Engineer: The target is a cupredoxin domain-containing protein from Alphaproteobacteria, possibly one domain of it: MAFGVCAAWAADTVTVSQSRRVFDPPQIDIVRGTTVRFVNDDGRLLHQVYTSSPTFSFDSGEQKPGATVEARFDKPGTFTVLCGIHPKMRLSVTVR

The starting binder is this nanobody, numbered sequentially like the target: QVQLQESGGGLVQPGGSLRLSCTASESISRAYYIGWYRQISGKERELVARIYRKTGFTDYSDSVKGRFTITRDNTKNTVYLQMNSLKRGDTAVYYCNALIVEDDIPNDIWGQGTQVTVSS

Co-folded model of the target and the binder:
Amino acid sequence: MAFGVCAAWAADTVTVSQSRRVFDPPQIDIVRGTTVRFVNDDGRLLHQVYTSSPTFSFDSGEQKPGATVEARFDKPGTFTVLCGIHPKMRLSVTVR
Amino acid sequence: QVQLQESGGGLVQPGGSLRLSCTASESISRAYYIGWYRQISGKERELVARIYRKTGFTDYSDSVKGRFTITRDNTKNTVYLQMNSLKRGDTAVYYCNALIVEDDIPNDIWGQGTQVTVSS
């Protein structure tokens, strides 16, 4: 059993689905450097993912059905991710 | 139904500037986004610039970044395209476009177009 290199590092990717006008899951806890993959799984609906904060902002613009948008979260904190079309859609992202 | 009217097109020398205006018959705050497409002769209509209602995010084609600026005046129901450092390749018919999303049904609204010609 070789225990030579334990470089247990990973650039994690976490997937969040947009379906039925909700983010699923509606909250995630991630480490700095994690990429979040947003998938519009909502059939025929347009979506848009964005966050705006003093330390990190991101806006996908129009997100067509089936489209995937990725965002890397490099700053610690809690970020609210919203949809620019559906005002009740909210995802909480906690970055350690 | 929302109607869009473009103005400001014309003839300009390379390196020159021009400002297009698009006035809506109703409040432009109803549009999910509003902006500009252009059709270069013999080519498909292509995005130039658009601005999103809720976030104010602006989306530019790579060919115009740094030279064109889209702005919005809600009190005048008008969107402007400031075009600087114009090139011969910017010659096209410029169309105002708005996307209105009601009950999750998108509806594209188009103006009639305004000709921009860059020629010396």
């Amino acid at each position: 059993m070789a225990f030579g290199v334990c470089a247990a590092w990973a650039a994690d990717t976490v997937t969040v689905s947009q379906s039925r006008r909700v983010f699923d899951p509606p909250q995630i806890d991630i480490v700095r450097g994690t990429t979040v993959r947003f998938v519009n799984d909502d059939g025929r609906l347009l979506h848009q993912v964005y966050t705006s904060s003093p330390t990190f902002s991101f806006d996908s613009g129009e997100q067509k059905p089936g489209a995937t948008v990725e965002a890397r979260f490099d700053k610690p904190g809690t970020f609210t991710v919203l949809c620019g079309i559906h005002p009740k859609m909210r995802l909480s992202v906690t970055v350690r | 139904q929302v109607q869009l009217q473009e103005s400001g097109g014309g003839l300009v020398q390379p390196g020159g500037s021009l400002r297009l205006s698009c006035t809506a018959s109703e409040s432009i705050s109803r549009a999910y986004y509003i902006g500009w497409y252009r059709q270069i002769s013999g080519k498909e209509r292509e995005l130039v610039a658009r601005i999103y209602r809720k976030t104010g995010f602006t989306d530019y084609s790579d060919s115009v970044k740094g030279r064109f600026t889209i702005t919005r005046d809600n009190t005048k129901n008008t969107v402007y395209l400031q075009m600087n450092s114009l090139k011969r390749g910017d010659t096209a018919v410029y169309y105002c476009n708005a996307l209105i999303v009601e009950d999750d049904i998108p509806n594209d609204i188009w103006g009639q177009g305004t000709q921009v010609t860059v020629s010396s």

Analyst: Every structure and binding effect discussed here is computed, not measured.

Engineer: The binder's F57, in CDR2, rests against target D59 and G61. What does F57T do?

Analyst: Predicted affinity is much lower, and the mutant has no reliable placement. Threonine is probably too short to cover the surface that the ring reaches.

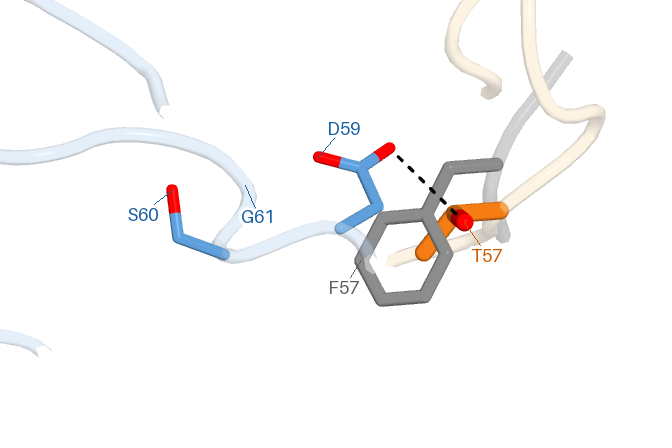
F57T beside target D59 and G61, with the old side chain gray, the new one orange and target residues blue. In every panel, a dashed line is a polar contact in that particular model; the text counts only contacts that most of the models share.

Engineer: What about Y32R+Y52S+L99K? Y32 hydrogen-bonds to target Q48 and touches I85, Y52 lies against G61 and E62, and L99 grazes L46 and E62.

Analyst: It comes out far behind in the prediction, with no dependable pose. Losing two rings while adding two positive charges may disrupt packing, but no single replacement can be blamed.

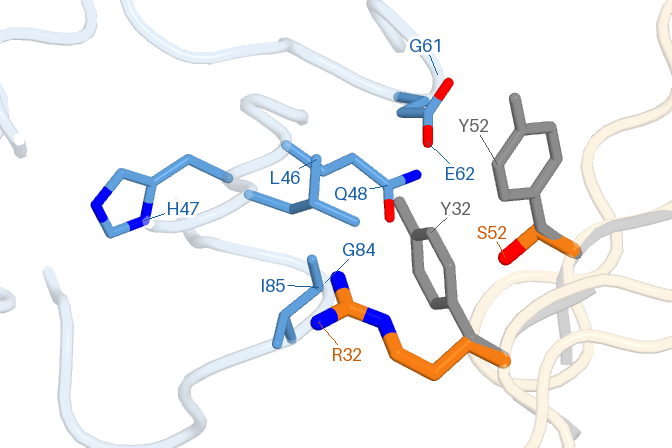
Y32R+Y52S overlaid on the template's pose, near target Q48, E62 and I85.

Engineer: And F57Y, adding a hydroxyl to the ring against target D59 and G61?

Analyst: The modelled interaction gets weaker, and its geometry becomes uncertain. The hydroxyl may crowd the site or lack a suitable partner.

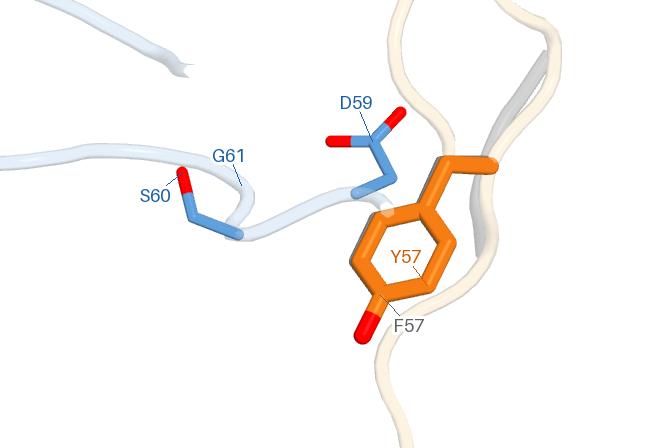
F57Y beside target D59, S60 and G61.

Engineer: Y52 hydrogen-bonds to the backbone of target E62, while T58 has no consistent contact. How does Y52F+T58I fare?

Analyst: Predicted affinity is far lower, without a settled pose. The missing hydroxyl, a disturbance of CDR2 by isoleucine, or both could be responsible.

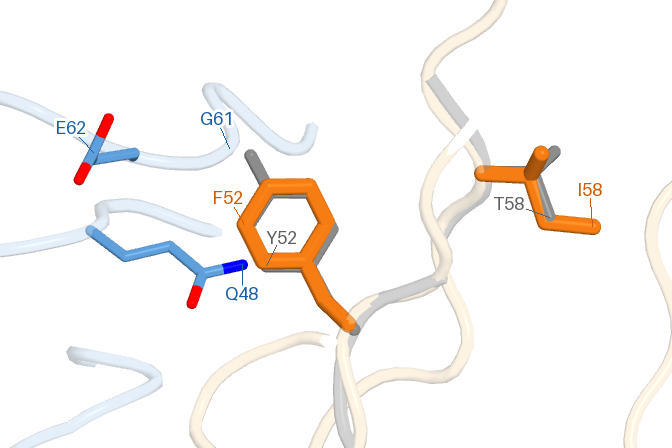
Y52F+T58I on the template's pose, near target Q48, G61 and E62.

Engineer: What if Y32E alone replaces the CDR1 ring touching target Q48 and I85?

Analyst: The modelled interaction gets much weaker, and no trustworthy pose emerges. A carboxylate is costly to bury and probably a poor neighbour for the target's hydrophobic I85.

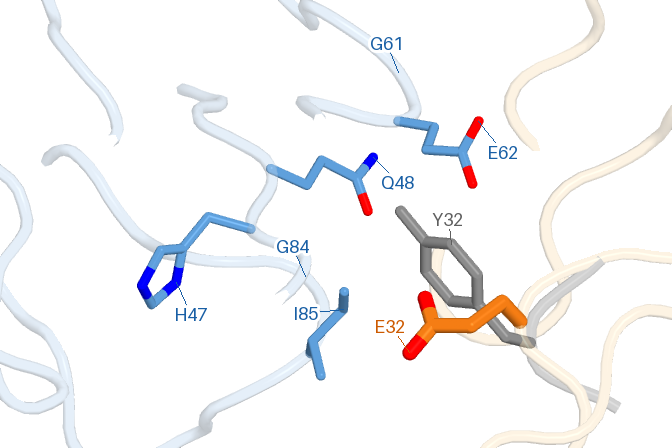
Y32E on the template's pose, near target Q48, E62 and I85.

Engineer: How about R30N+Y52F+F57R? R30 has no lasting contact, while the two rings cover target D59, G61 and E62.

Analyst: This mutant comes out ahead in the prediction and becomes the template. R57 still lies along target D59 and G61, and hydrogen-bonds to the backbones of D59 and S60. F52 meets target Q48, G61 and E62, while N30 makes no steady contact.

Elsewhere, binder K54 gains target Y50, and binder Y32 reaches L46 and trades its Q48 hydrogen bond for one to the H47 backbone. Arginine plausibly suits this acidic stretch, though its contribution is not isolated. Y52F is evidently tolerated in this combination.

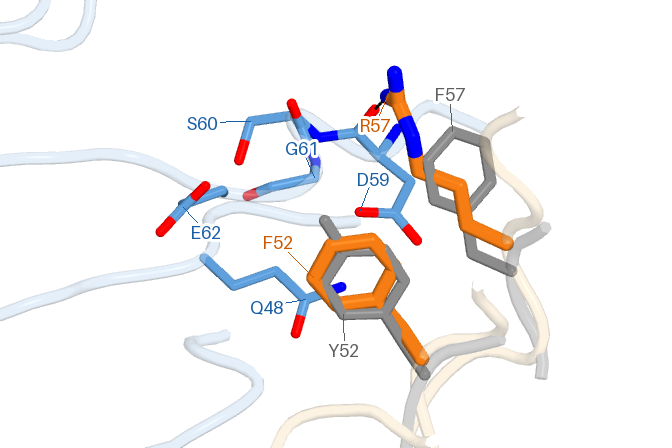
Y52F+F57R beside target Q48 and D59 through E62.

Engineer: Binder R50 forms a salt bridge with target E62, T55 hydrogen-bonds to Q48 and D59, and R57 bonds to the target backbone. What does R50T+T55H+R57K give?

Analyst: Much lower predicted affinity, with no clear pose. Threonine cannot keep the salt bridge, histidine may crowd its site, and lysine lacks arginine's broad bonding edge. Any of these could matter.

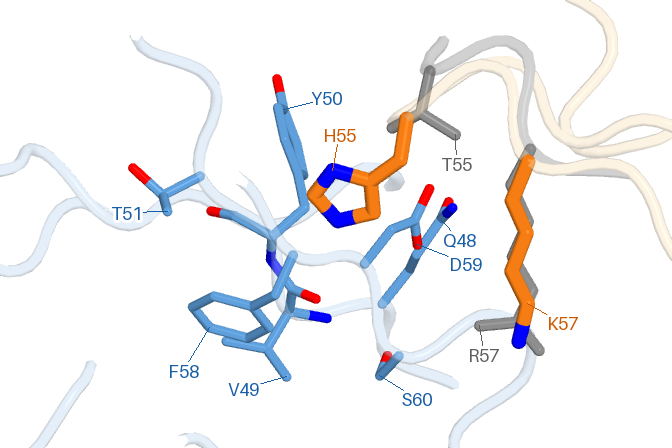
T55H+R57K on the template's pose, near target Q48, Y50 and D59.

Engineer: And F52W+R57M, where F52 touches target Q48, G61 and E62, and R57 bonds to D59 and S60?

Analyst: It falls far behind in the prediction and cannot be placed reliably. Tryptophan may be too bulky, and methionine cannot supply arginine's hydrogen bonds.

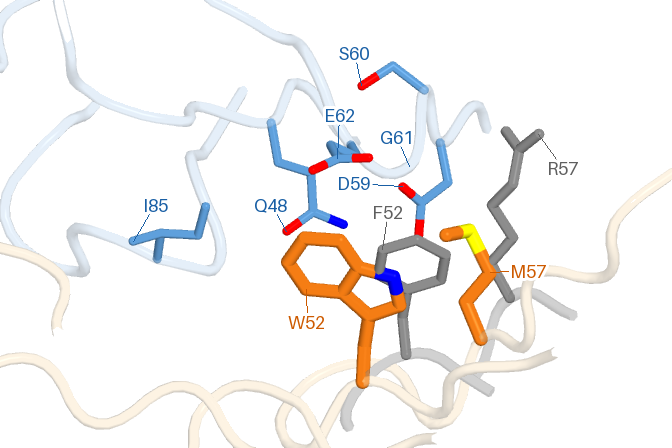
F52W+R57M beside target Q48 and D59 through E62.

Engineer: T55 sits against target Y50 while bonding to Q48 and D59. What happens with T55D?

Analyst: The modelled interaction gets far weaker, leaving the pose unresolved. Aspartate removes a hydrogen-bond donor and likely repels the target's D59.

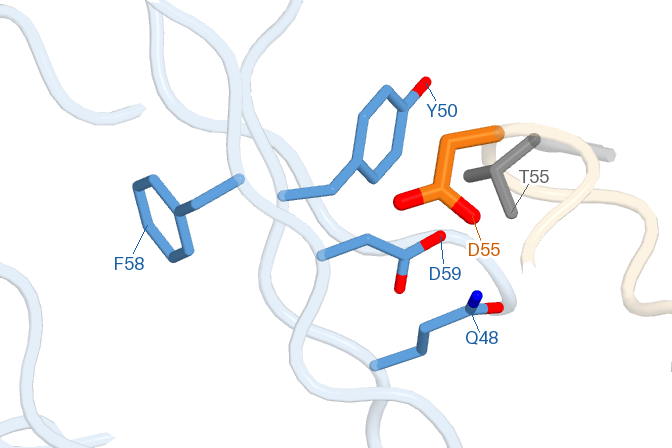
T55D on the template's pose, near target Q48, Y50 and D59.

Engineer: What of Y32D+R57M+L99F? Y32 sits among target L46, Q48, E62 and I85, R57 bonds to D59 and S60, and L99 brushes L46.

Analyst: Predicted affinity is much lower, with no credible placement. Aspartate at 32 may repeat glutamate's problem, although the accompanying replacements obscure the cause.

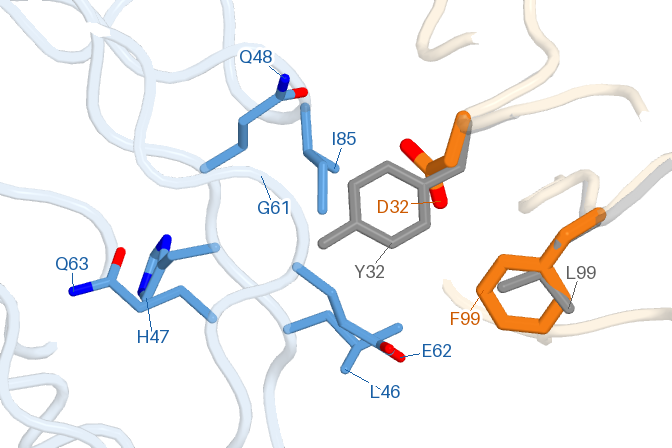
Y32D+L99F on the template's pose, near target L46, E62 and I85.

Engineer: F52I+T55I+R57K changes the CDR2 residues facing target Q48, Y50 and D59 through E62. How does it compare?

Analyst: In the prediction it lands far behind, its pose uncertain. Losing the flat ring, the threonine hydroxyl or arginine's bonding geometry could each contribute.

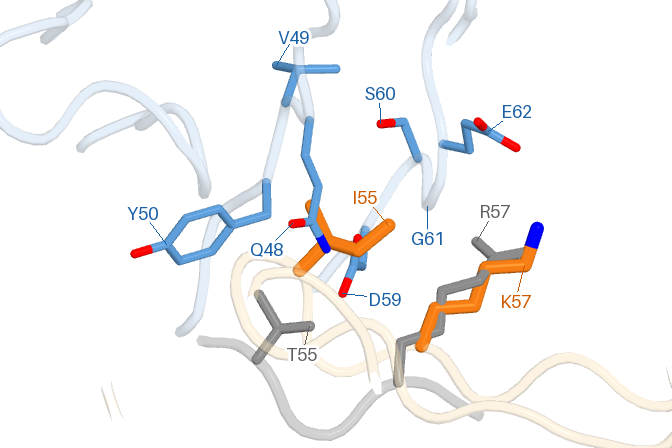
T55I+R57K on the template's pose, near target Q48, Y50 and D59.

Engineer: Y32 hydrogen-bonds to the backbone of target H47. What does Y32F do?

Analyst: The modelled interaction gets much stronger, making this the template. F32 loses that bond but keeps target L46, Q48, E62 and I85, while binder F52 loses its contact with Q48. The contacts alone do not explain the gain. Perhaps stripping water from the hydroxyl costs more than its hydrogen bond returns.

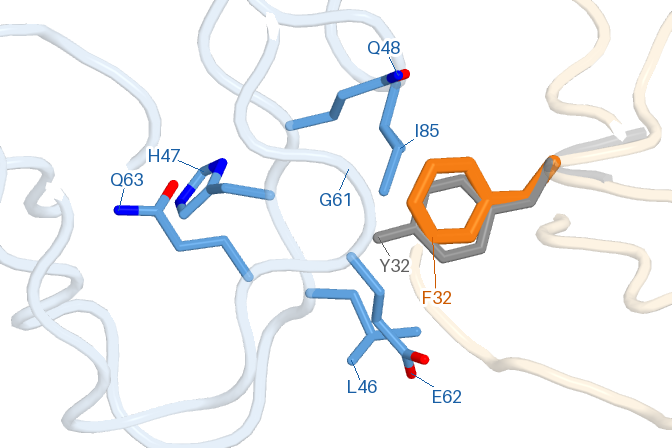
Y32F among target L46, H47, Q48, E62 and I85.

Engineer: And R50P+K54R+T55S? R50 pairs with target E62, K54 touches Y50 and G84, and T55 bonds to Q48 and D59.

Analyst: Predicted affinity is far lower, and no pose is convincing. Proline removes the salt bridge and may distort the backbone, while serine lacks threonine's methyl group for packing. The effect of K54R cannot be separated out.

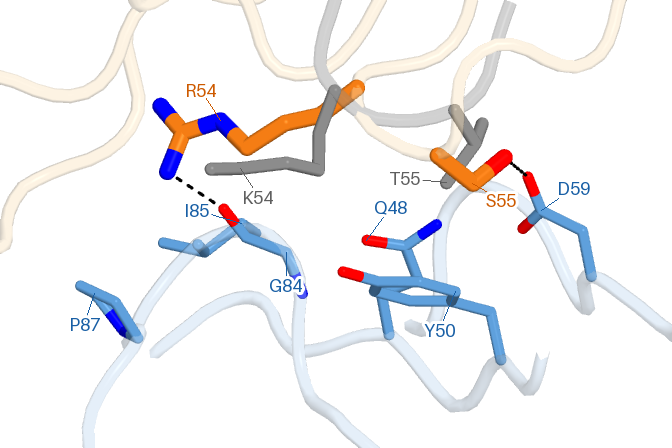
K54R+T55S beside target Y50, D59 and G84.

Engineer: What about F32Q+T55H+R57H, altering the ring against target L46 and I85 and both residues bonded to D59?

Analyst: It comes out far behind in the prediction, without a defined pose. Glutamine probably suits the hydrophobic neighbours poorly, and the histidines may not reproduce the existing bonds.

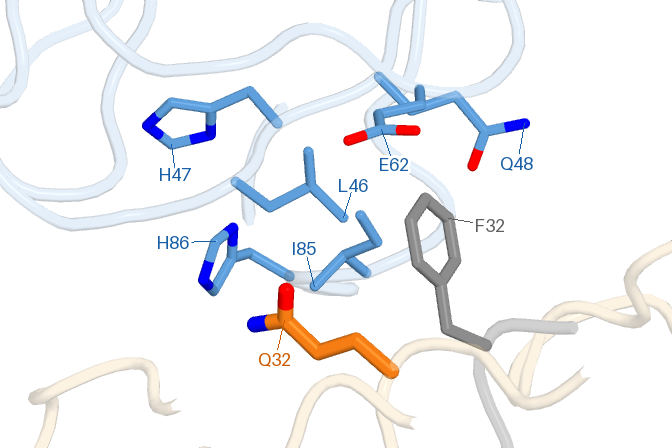
F32Q among target L46, Q48, E62 and I85.

Engineer: K54 lies against target Y50 and G84, and P106, in CDR3, only skims L46. How does K54V+P106Y do?

Analyst: Predicted affinity is higher, and both replacements enter the template. Y106 rests against target L46 and hydrogen-bonds to its backbone. V54 keeps target Y50 and G84, suggesting that contact needs no charge, and binder F52 regains Q48. The fuller contact with L46 may explain the gain, but neither replacement appears alone.

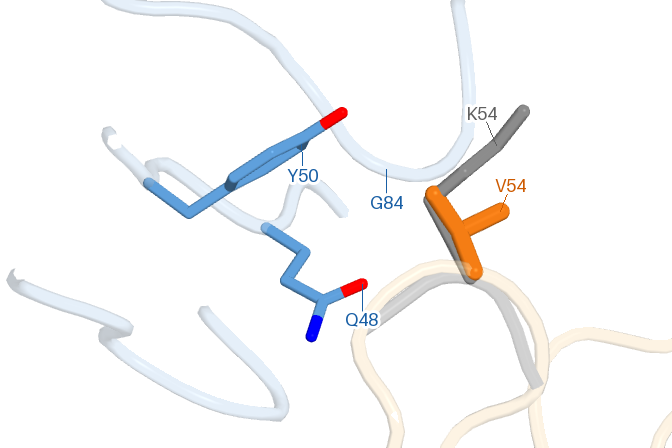
K54V beside target Q48, Y50 and G84.

Engineer: Y33 only grazes target E62, as L99 does L46. What follows from Y33E+L99G?

Analyst: The modelled interaction gets much weaker, with no reliable pose. Such light contacts explain little. Glutamate may repel target E62, or these binder residues may support the loops from within.

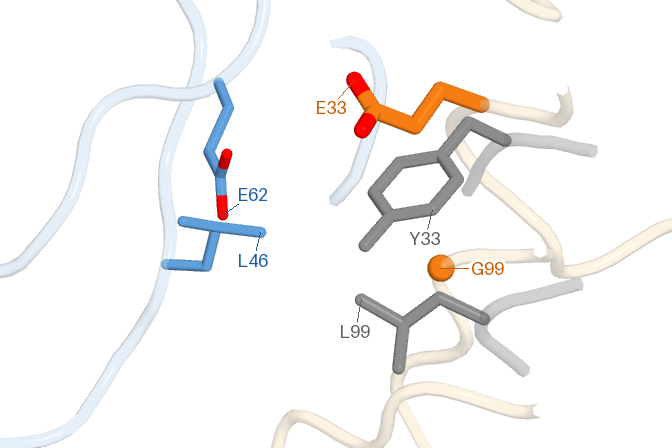
Y33E+L99G near target L46 and E62.

Engineer: And F52A+T55V+Y106K? F52 covers target Q48, G61 and E62, T55 bonds to Q48 and D59, and Y106 holds L46.

Analyst: This mutant trails far behind in the prediction, its placement unclear. Two rings disappear, and valine mimics threonine's shape without its hydroxyl, so packing and hydrogen bonding probably both suffer.

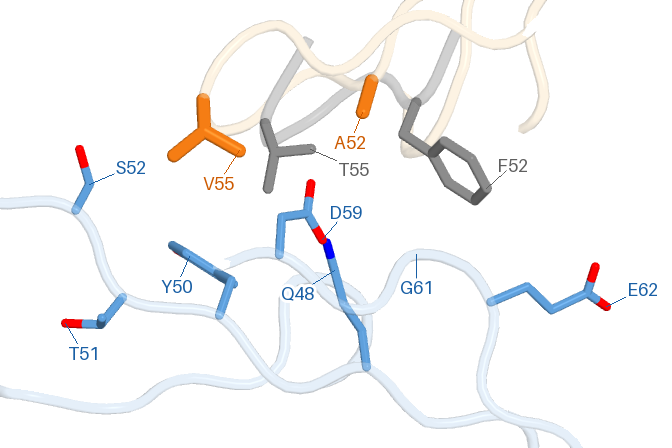
F52A+T55V beside target Q48, Y50, D59 and E62.

Engineer: Which design is best overall?

Analyst: The template carrying R30N+Y32F+Y52F+K54V+F57R+P106Y, whose predicted affinity is far higher than the starting binder's: QVQLQESGGGLVQPGGSLRLSCTASESISNAFYIGWYRQISGKERELVARIFRVTGRTDYSDSVKGRFTITRDNTKNTVYLQMNSLKRGDTAVYYCNALIVEDDIYNDIWGQGTQVTVSS

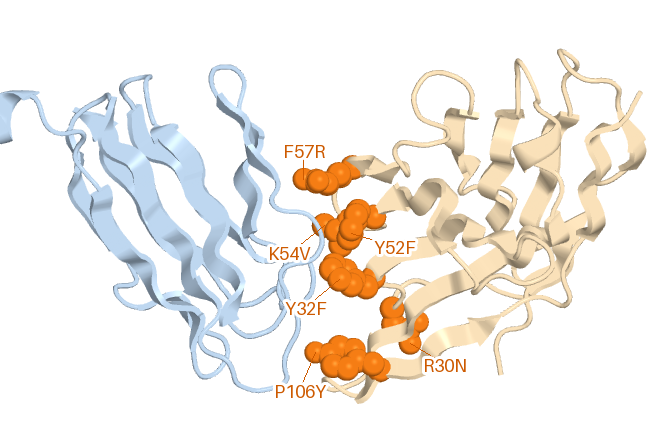
The final complex, with the target pale blue, the binder pale orange and the replaced side chains as orange spheres.

Engineer: What does this target want from a binder?

Analyst: The predictions most clearly favor a ring without a hydroxyl at binder position 32, against target L46, Q48, E62 and I85. In CDR2, they favor a combination matching the target's acidic stretch: R50 pairs with E62, T55 offers a small hydroxyl-bearing side chain to Q48 and D59, and R57 reaches the D59 backbone. Binder F52 adds a flat ring over G61 and E62, and V54 a compact hydrophobic group against Y50 and G84.

In CDR3, aromatic Y106 both packs and hydrogen-bonds at target L46. Binder D104, never varied, pairs with target R21 and bonds to H86.

The predictions disfavor acidic replacements at binder positions 32 and 55, and threonine or tyrosine at 57. Combinations that remove R50, resize the ring at 52, or replace Y33 and L99 also fare badly, though the individual causes remain unresolved.